Q: The target is HpaR, the homoprotocatechuate degradation operon regulator from Rhodobacterales.

Target sequence: MDDLITTEPRPLPVLPTSRSLPIVLLRAREQVMGPIRAMLTDVGITEQQWRVLRVLDEFGPSDPTRIADTASLLLPSLTRILQKLEAKRLIARSIDPCDRRRQIVQITTLGKQLIAENRETSVQLMCTIEDRLGREKYDMLLELLTELSDIDMAGKS

Starting minibinder: NEQENEDEIEDLKDQLAERLADIKEALALYNAYADDPEAQRQVMKVMRKYIREATSDLKKIIKKLQ

Modelled complex:
């Protein structure tokens, strides 16, 4: 009788762990990202260094300000990262032929080879996951995660 | 040699910062599920992995400073 009359606000609905989206996403993300971090450690670069290489590979030669904006890095942090990547010969710097006060950064052949190694590791990981889940479930998972990413949670459109 | 040590320490600091951000996110989830011990246990499993990685990075930094 007393439980039917309670006025205490209920907390968020109690869901089993398997139905709690944030927890499922945390665990699933770690299953994918763990092996990628291990690969980056083995090749001796950090995740921030990797982000810069990916930006340069995708968008081509760029100045440091544009790289910092695209990679979501503060410029002082980027300056340190570029020094390290250049010392590892993964990038090269040159003077902009159109503006000699401006530097242009570009990825080297060695840097592109490093990206290709990660692609191979990622493909192997995805193949392992696909083999375990089966092709139909794997394809559905990718579709649903893409749809989730496209949902506008800010409440406007 | 001295420059190489400093470069390695800075790399380790960057890795440590990434793990600390992961730990902070996991801790927020842990606290959000205070009424669900099984959910907290699952978050803790992942957070323990992040903590081990951060601890390893920190130990390497300390060793290089000696």
């Amino acid at each position: 009788m007393d439980d039917l009359i309670t006025t205490e606000p209920r907390p968020l609905p109690v869901l089993p762990t398997s139905r709690s989206l944030p927890i499922v996403l945390l665990r699933a993300r770690e299953q994918v990202m763990g092996p990628i971090r291990a690969m980056l450690t083995d090749v001796g670069i950090t995740e921030q260094q990797w982000r810069v290489l990916r930006v340069l590979d995708e968008f081509g030669p760029s100045d440091p300000t544009r790289i910092a904006d695209t990679a979501s890095l503060l410029l002082p942090s980027l300056t340190r990262i570029l020094q390290k990547l250049e010392a590892k010969r993964l990038i090269a710097r040159s003077i902009d032929p159109c503006d000699r006060r401006r530097q242009i950064v570009q990825i080297t052949t060695l840097g592109k080879q490093l990206i290709a190694e990660n692609r191979e590791t990622s493909v192997q990981l995805m193949c392992t996951i696909e083999d375990r889940l089966g092709r139909e479930k794997y394809d559905m998972l990718l579709e649903l995660l893409t749809e989730l990413s496209d949902i506008d949670m800010a409440g406007k459109s | 040699n001295e420059q190489e040590n400093e470069d390695e320490i800075e790399d380790l600091k960057d890795q440590l910062a990434e793990r600390l951000a992961d730990i902070k996110e996991a801790l927020a989830l842990y606290n959000a599920y205070a009424d669900d011990p099984e959910a907290q246990r699952q978050v803790m499993k992942v957070m323990r992995k992040y903590i081990r990685e951060a601890t390893s990075d920190l130990k390497k930094i300390i060793k290089k400073l000696q």

A: Every structure and binding effect discussed here is computed rather than measured.

Q: The first step is D14N+L29F, in the binder's first helix. D14 forms a salt bridge with target R80, and L29 rests against target P22 and L26. Is the variant predicted to bind more strongly or more weakly?

A: Much more weakly, with no reliable pose. Losing the charge pair or crowding the leucine's site could be responsible, but the two effects can't be separated.

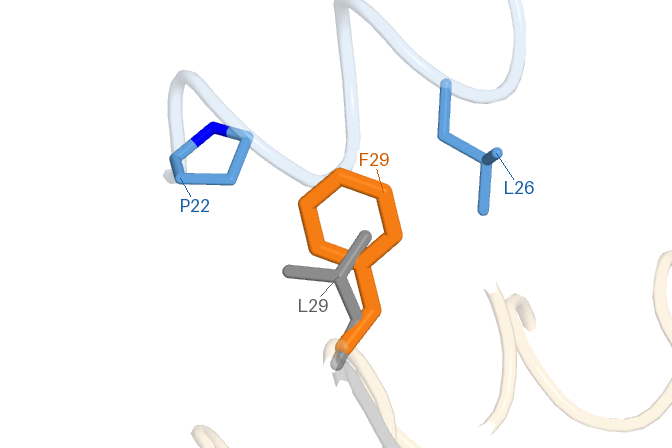
L29F is overlaid on the earlier pose near target P22 and L26, with the old side chain gray, the new one orange and target residues blue. Here and below, any dashes link polar atoms that lie close in one sampled model; the description keeps to bonds found in a majority of the models.

Q: D14G+K49R changes the same aspartate and, in the second helix, a lysine that pairs with target E30 near target R37. What would you anticipate?

A: A steep predicted decline, with the pose uncertain. Both steps remove D14, which suggests its charge matters, though neither isolates it. Glycine may also destabilize the helix.

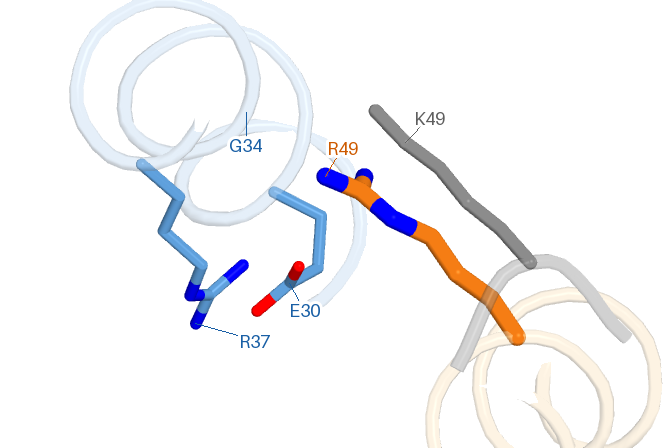
K49R is shown with target E30, G34 and R37.

Q: E10M replaces a first-helix glutamate that lies against target R80 in a salt bridge. Is the binder predicted to be worse?

A: Yes, it is worse, so the starting design remains the baseline. The methionine can't be placed reliably, but an acid plausibly suits this basic patch better.

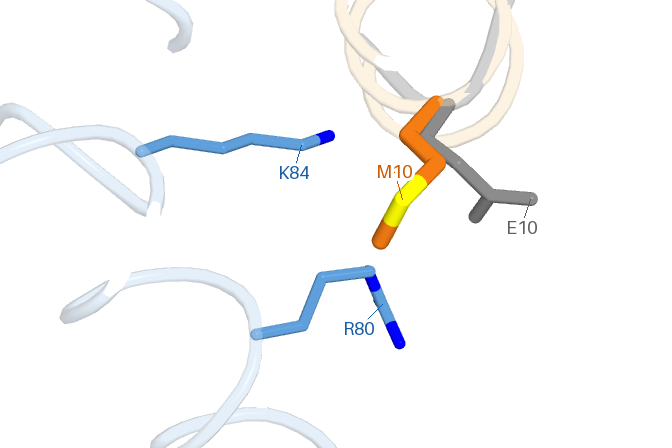
E10M is overlaid on the earlier pose beside target R80 and K84.

Q: Next door, binder D11 touches target T46, hydrogen-bonds to target Q49 and pairs with target K84. Does D11N tighten or loosen the modelled complex?

A: It tightens it greatly and becomes the baseline. N11 touches target G44 and hydrogen-bonds to target K88. Binder E10 and D14 now engage target K84, while binder E18 bonds to target T46 and escapes the like charge of target E47. Salt bridges to target R51 and R29 are lost, so the benefit may come from a better seating of the whole helix.

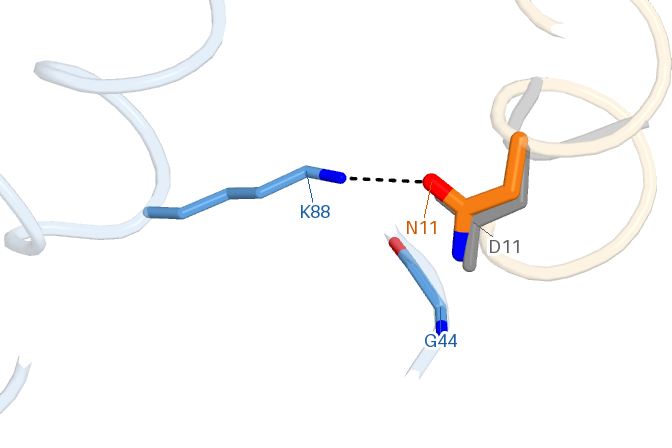
D11N is shown near target G44 and K88, with the old binder overlaid on the new pose.

Q: Binder R19 pairs with target E47 and leans on target R37, which pairs with binder E53. How does R19F+E53I change predicted affinity?

A: It probably lowers it sharply, and no dependable pose emerges. Hydrophobic replacements would leave those target charges without their partners, though either mutation could dominate.

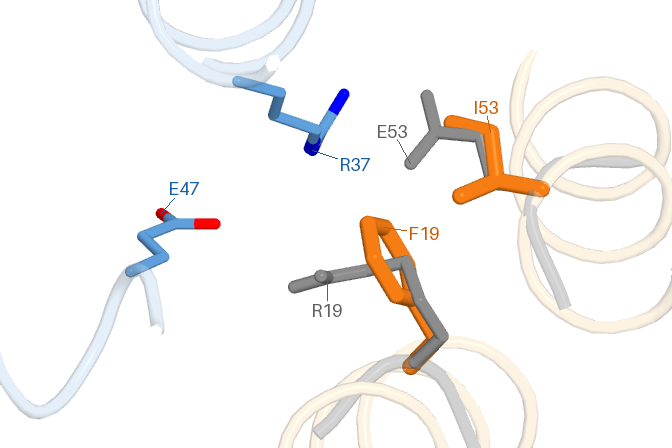
R19F+E53I is shown with target R37 and E47.

Q: A39, early in the binder's second helix, just grazes target T17 and I23. True or false: A39V is predicted to bind less tightly than the baseline.

A: True, by a wide margin. Valine makes fuller contact with both, but binder Y33 loses target I23 and binder Q42 loses target R27. The branched side chain seems to wedge its neighbors away from the target.

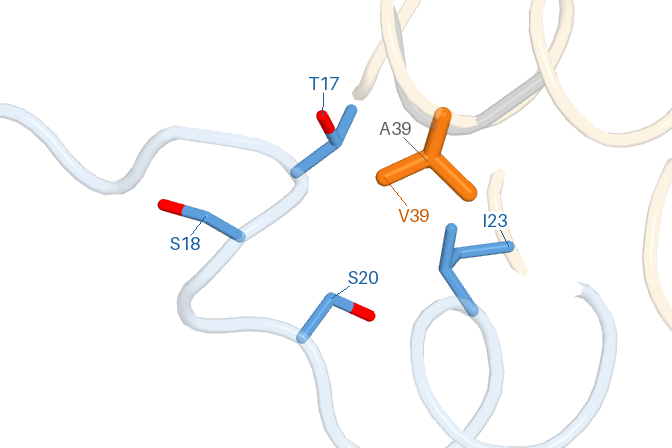
A39V is shown with target T17, S18, S20 and I23.

Q: Adjacent binder E38 has no consistent target contact. Is E38Q a stronger or weaker binder in the model?

A: Neither, it is about on par and isn't kept. Glutamine brushes target T17, and the charge here appears to matter little.

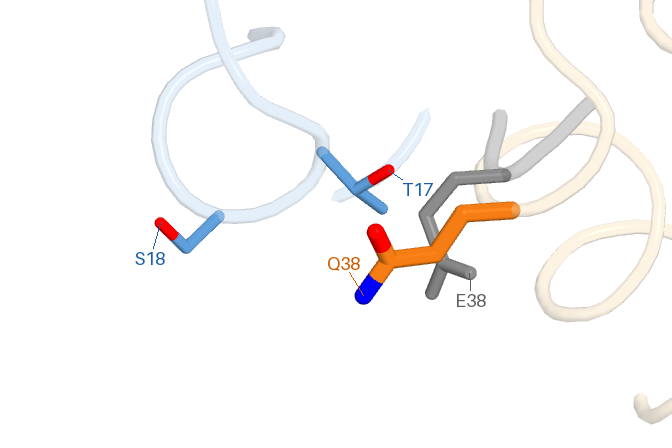
E38Q is shown with target T17 and S18.

Q: A34P+A39G changes a binder loop alanine with no lasting target contact, plus the alanine that skims target T17 and I23. What would you expect?

A: A predicted improvement, and both mutations join D11N in the baseline. P34 stays out of steady contact, and G39 lightly touches target S18 and I23. Binder D36 gains hydrogen bonds to target S18 and S20, while binder Y33 trades its bond to target S20 for contact with target P22. Glycine may make room and proline may stiffen the loop, but neither can take sole credit.

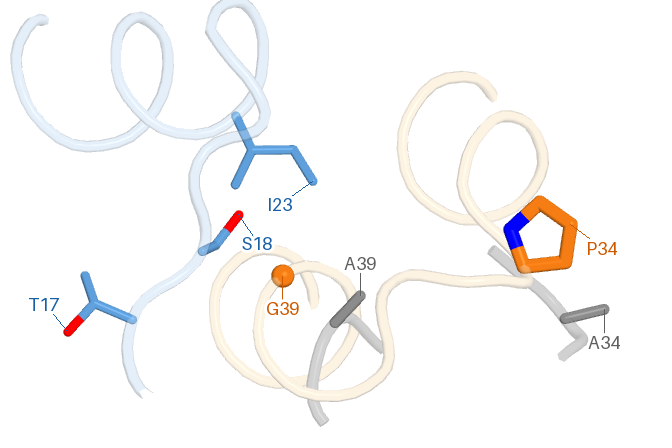
A34P+A39G is shown with target T17, S18 and I23.

Q: Binder E18 hydrogen-bonds to target T46 and the backbone of target E47 and Q48, while binder E53 pairs with target R37. Is predicted binding worse after E18D+E53P?

A: Yes, far worse. D18 keeps contact with target Q48 but loses the hydrogen bonds and sits near acidic target E47. P53 has no steady partner, and binder K49 lets go of target E30. Aspartate may be too short, and proline may distort the second helix.

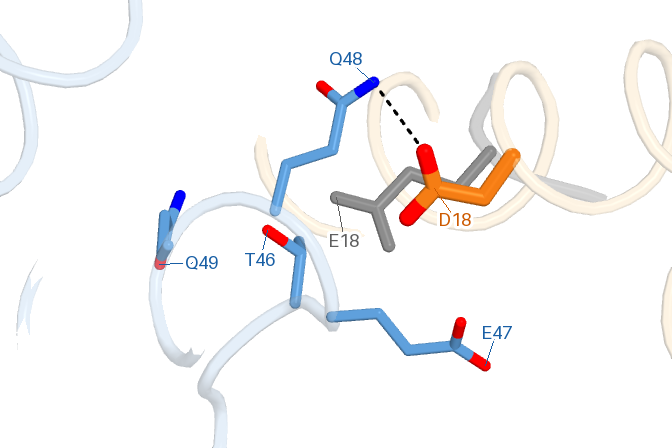
E18D is shown with target T46, E47, Q48 and Q49.

Q: In the first helix, binder D22 sits near the like charge of target E47. Does D22N tighten or loosen the computed complex?

A: It loosens it. N22 only grazes target R37. Binder R19 gains a hydrogen bond to target T41 but loses its salt bridge to target E47, which binder E18 now approaches. Removing one repulsion apparently upsets the surrounding charge network.

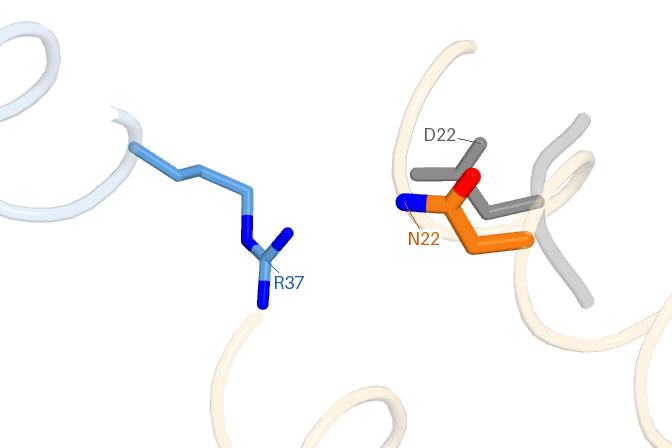
D22N is shown with target R37.

Q: Binder loop residue D35 has no regular partner, and binder E38 now rests on target T17. How does D35E+E38M change expected affinity?

A: It probably leaves it unchanged, so the baseline stands. E35 finds no partner either, and methionine simply takes over the contact with target T17.

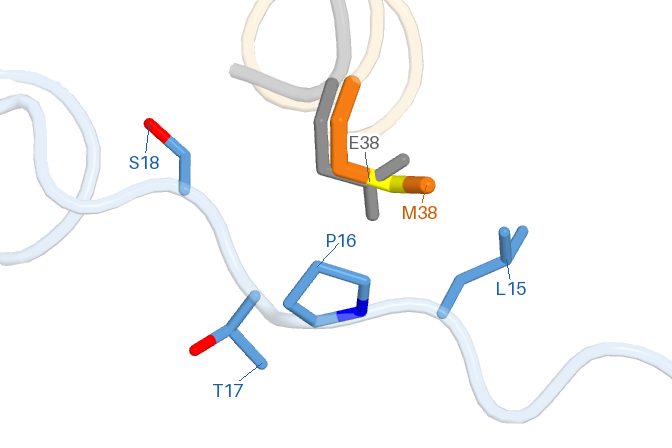
E38M is shown with target L15, P16, T17 and S18.

Q: D57, in the binder's second helix, makes no persistent target contact. True or false: D57Y binds less tightly in the model.

A: False; predicted binding is roughly equal. Tyrosine skims target R37 and T41. Binder Q15 gains a bond to the backbone of target I45 while binder R19 loses its bridge to target E47, so the changes may cancel.

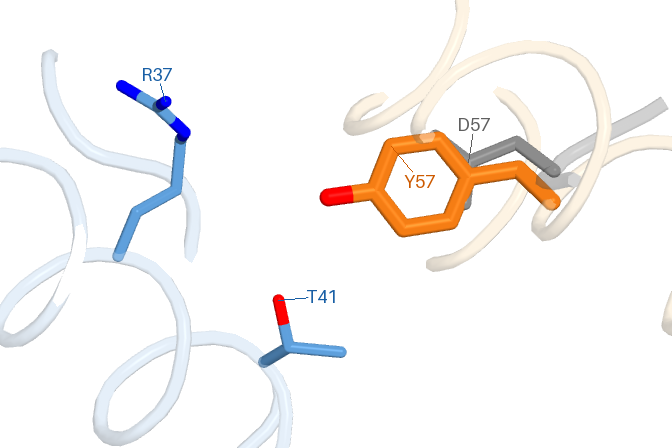
D57Y is shown with target R37 and T41.

Q: A21, in the binder's first helix, also lacks a steady partner. Is A21E predicted to be stronger or weaker?

A: Neither, it is about level with the baseline. E21 hydrogen-bonds to target Q48 and pairs with target R80, but binder D14 loses that same arginine. One salt bridge seems merely to replace another.

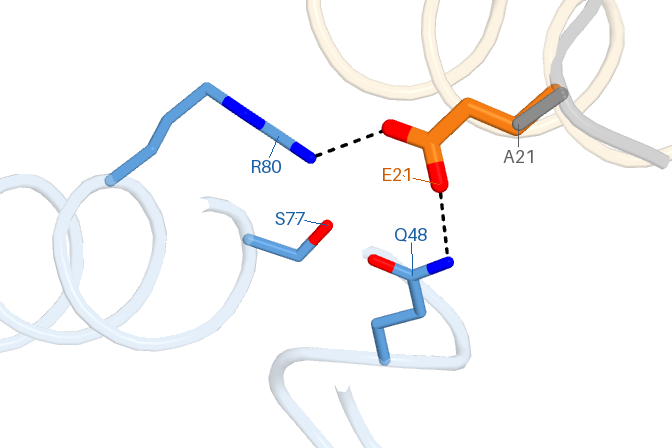
A21E is shown with target Q48, S77 and R80.

Q: In the binder's loop, Y33 lies against target S20, P22 and I23. What would you anticipate from Y33H?

A: Essentially no predicted change. Histidine keeps target S20 and I23 but loses target P22. It hydrogen-bonds to that serine as binder D36 stops doing so, which may be another even trade.

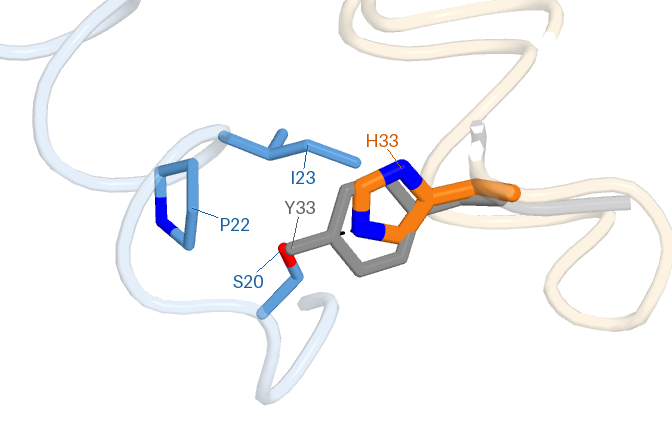
Y33H is shown with target S20, P22 and I23.

Q: Q15, in the binder's first helix, makes only glancing contact with target T41 and T46. Is Q15Y a worse binder in the model?

A: No, it binds about the same. Tyrosine spreads over target T41, G44, I45 and T46 and bonds to the backbone of target I45. The contacts don't explain why this brings no gain.

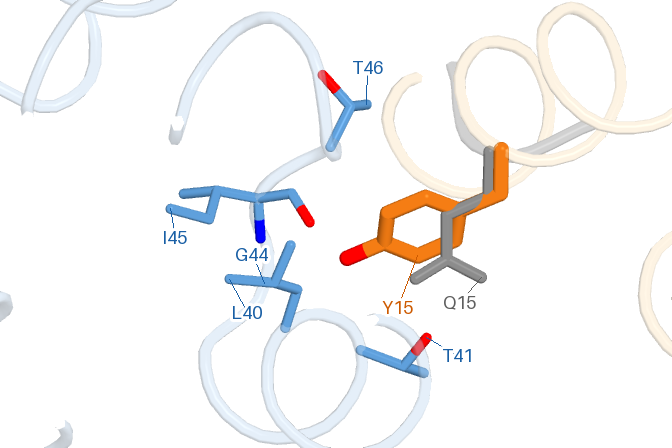
Q15Y is shown with target L40, T41, G44, I45 and T46.

Q: D35R+E38M reverses the charge of the binder's unpartnered loop aspartate and replaces the glutamate lying on target T17. Does the modelled complex tighten or loosen?

A: Neither, it is essentially unchanged. R35 has no stable contact, while M38 stretches along target V14, L15, P16 and T17. That target loop may be too exposed or mobile to reward extra contact.

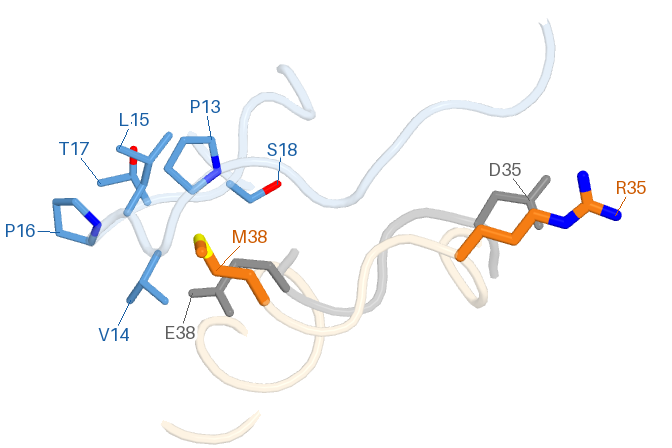
D35R+E38M is shown with target P13, V14, L15, P16, T17 and S18.

Q: Binder R19 bridges to target E47, and binder L29 nestles against target P22, I23 and L26. How does R19D+L29F change predicted affinity?

A: It probably lowers it greatly, leaving no trustworthy pose. Aspartate would face another acid, and phenylalanine may be too bulky. Every variant that removes R19 or introduces F29 fares badly, though always alongside a second mutation.

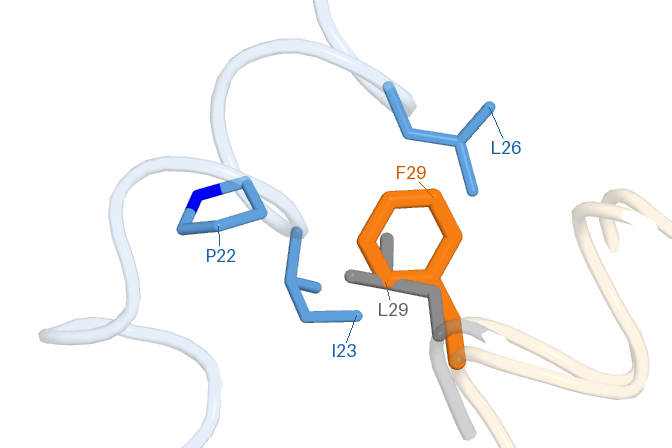
L29F is shown with target P22, I23 and L26.

Q: Which design comes out best overall?

A: D11N+A34P+A39G, which is predicted to bind far better than the start and has a confidently modelled interface.

Final sequence: NEQENEDEIENLKDQLAERLADIKEALALYNAYPDDPEGQRQVMKVMRKYIREATSDLKKIIKKLQ

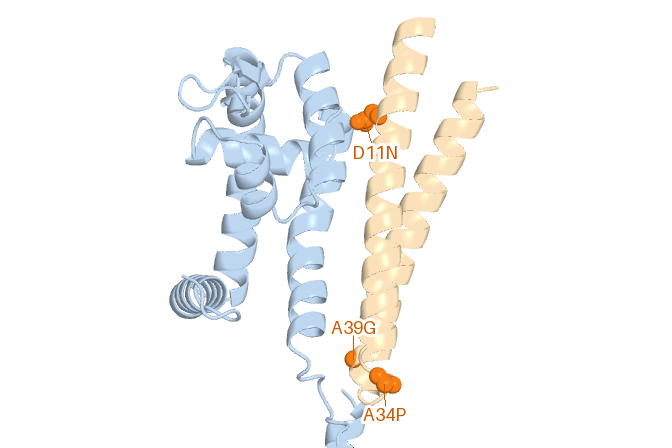
The final complex shows the target in pale blue and the binder in pale orange, with D11N+A34P+A39G marked by orange spheres.

Q: What does this target want from a binder?

A: Along the first helix, the predictions favor acids at binder positions 10 and 14 facing target R80 and K84, with neutral asparagine at 11. They favor keeping binder E18 long enough to reach the target backbone, R19 paired with target E47, and aspartate over asparagine at 22.

In the best model, binder L29, Y33, V43 and V46 cover the hydrophobic patch of target P22, I23 and L26. Binder K49 and Y50 hold target E30, and binder E53 pairs with target R37. Glycine at binder position 39, together with proline at 34, is favored and accompanies hydrogen bonds from binder D36 to target S18 and S20.

The predictions argue against bulk at binder position 39 and, less certainly, against phenylalanine at 29, proline at 53 and hydrophobic replacements for salt bridges. The mutations tried at binder positions 15, 21, 33, 35, 38 and 57 change little, so added contact alone does not promise tighter predicted binding.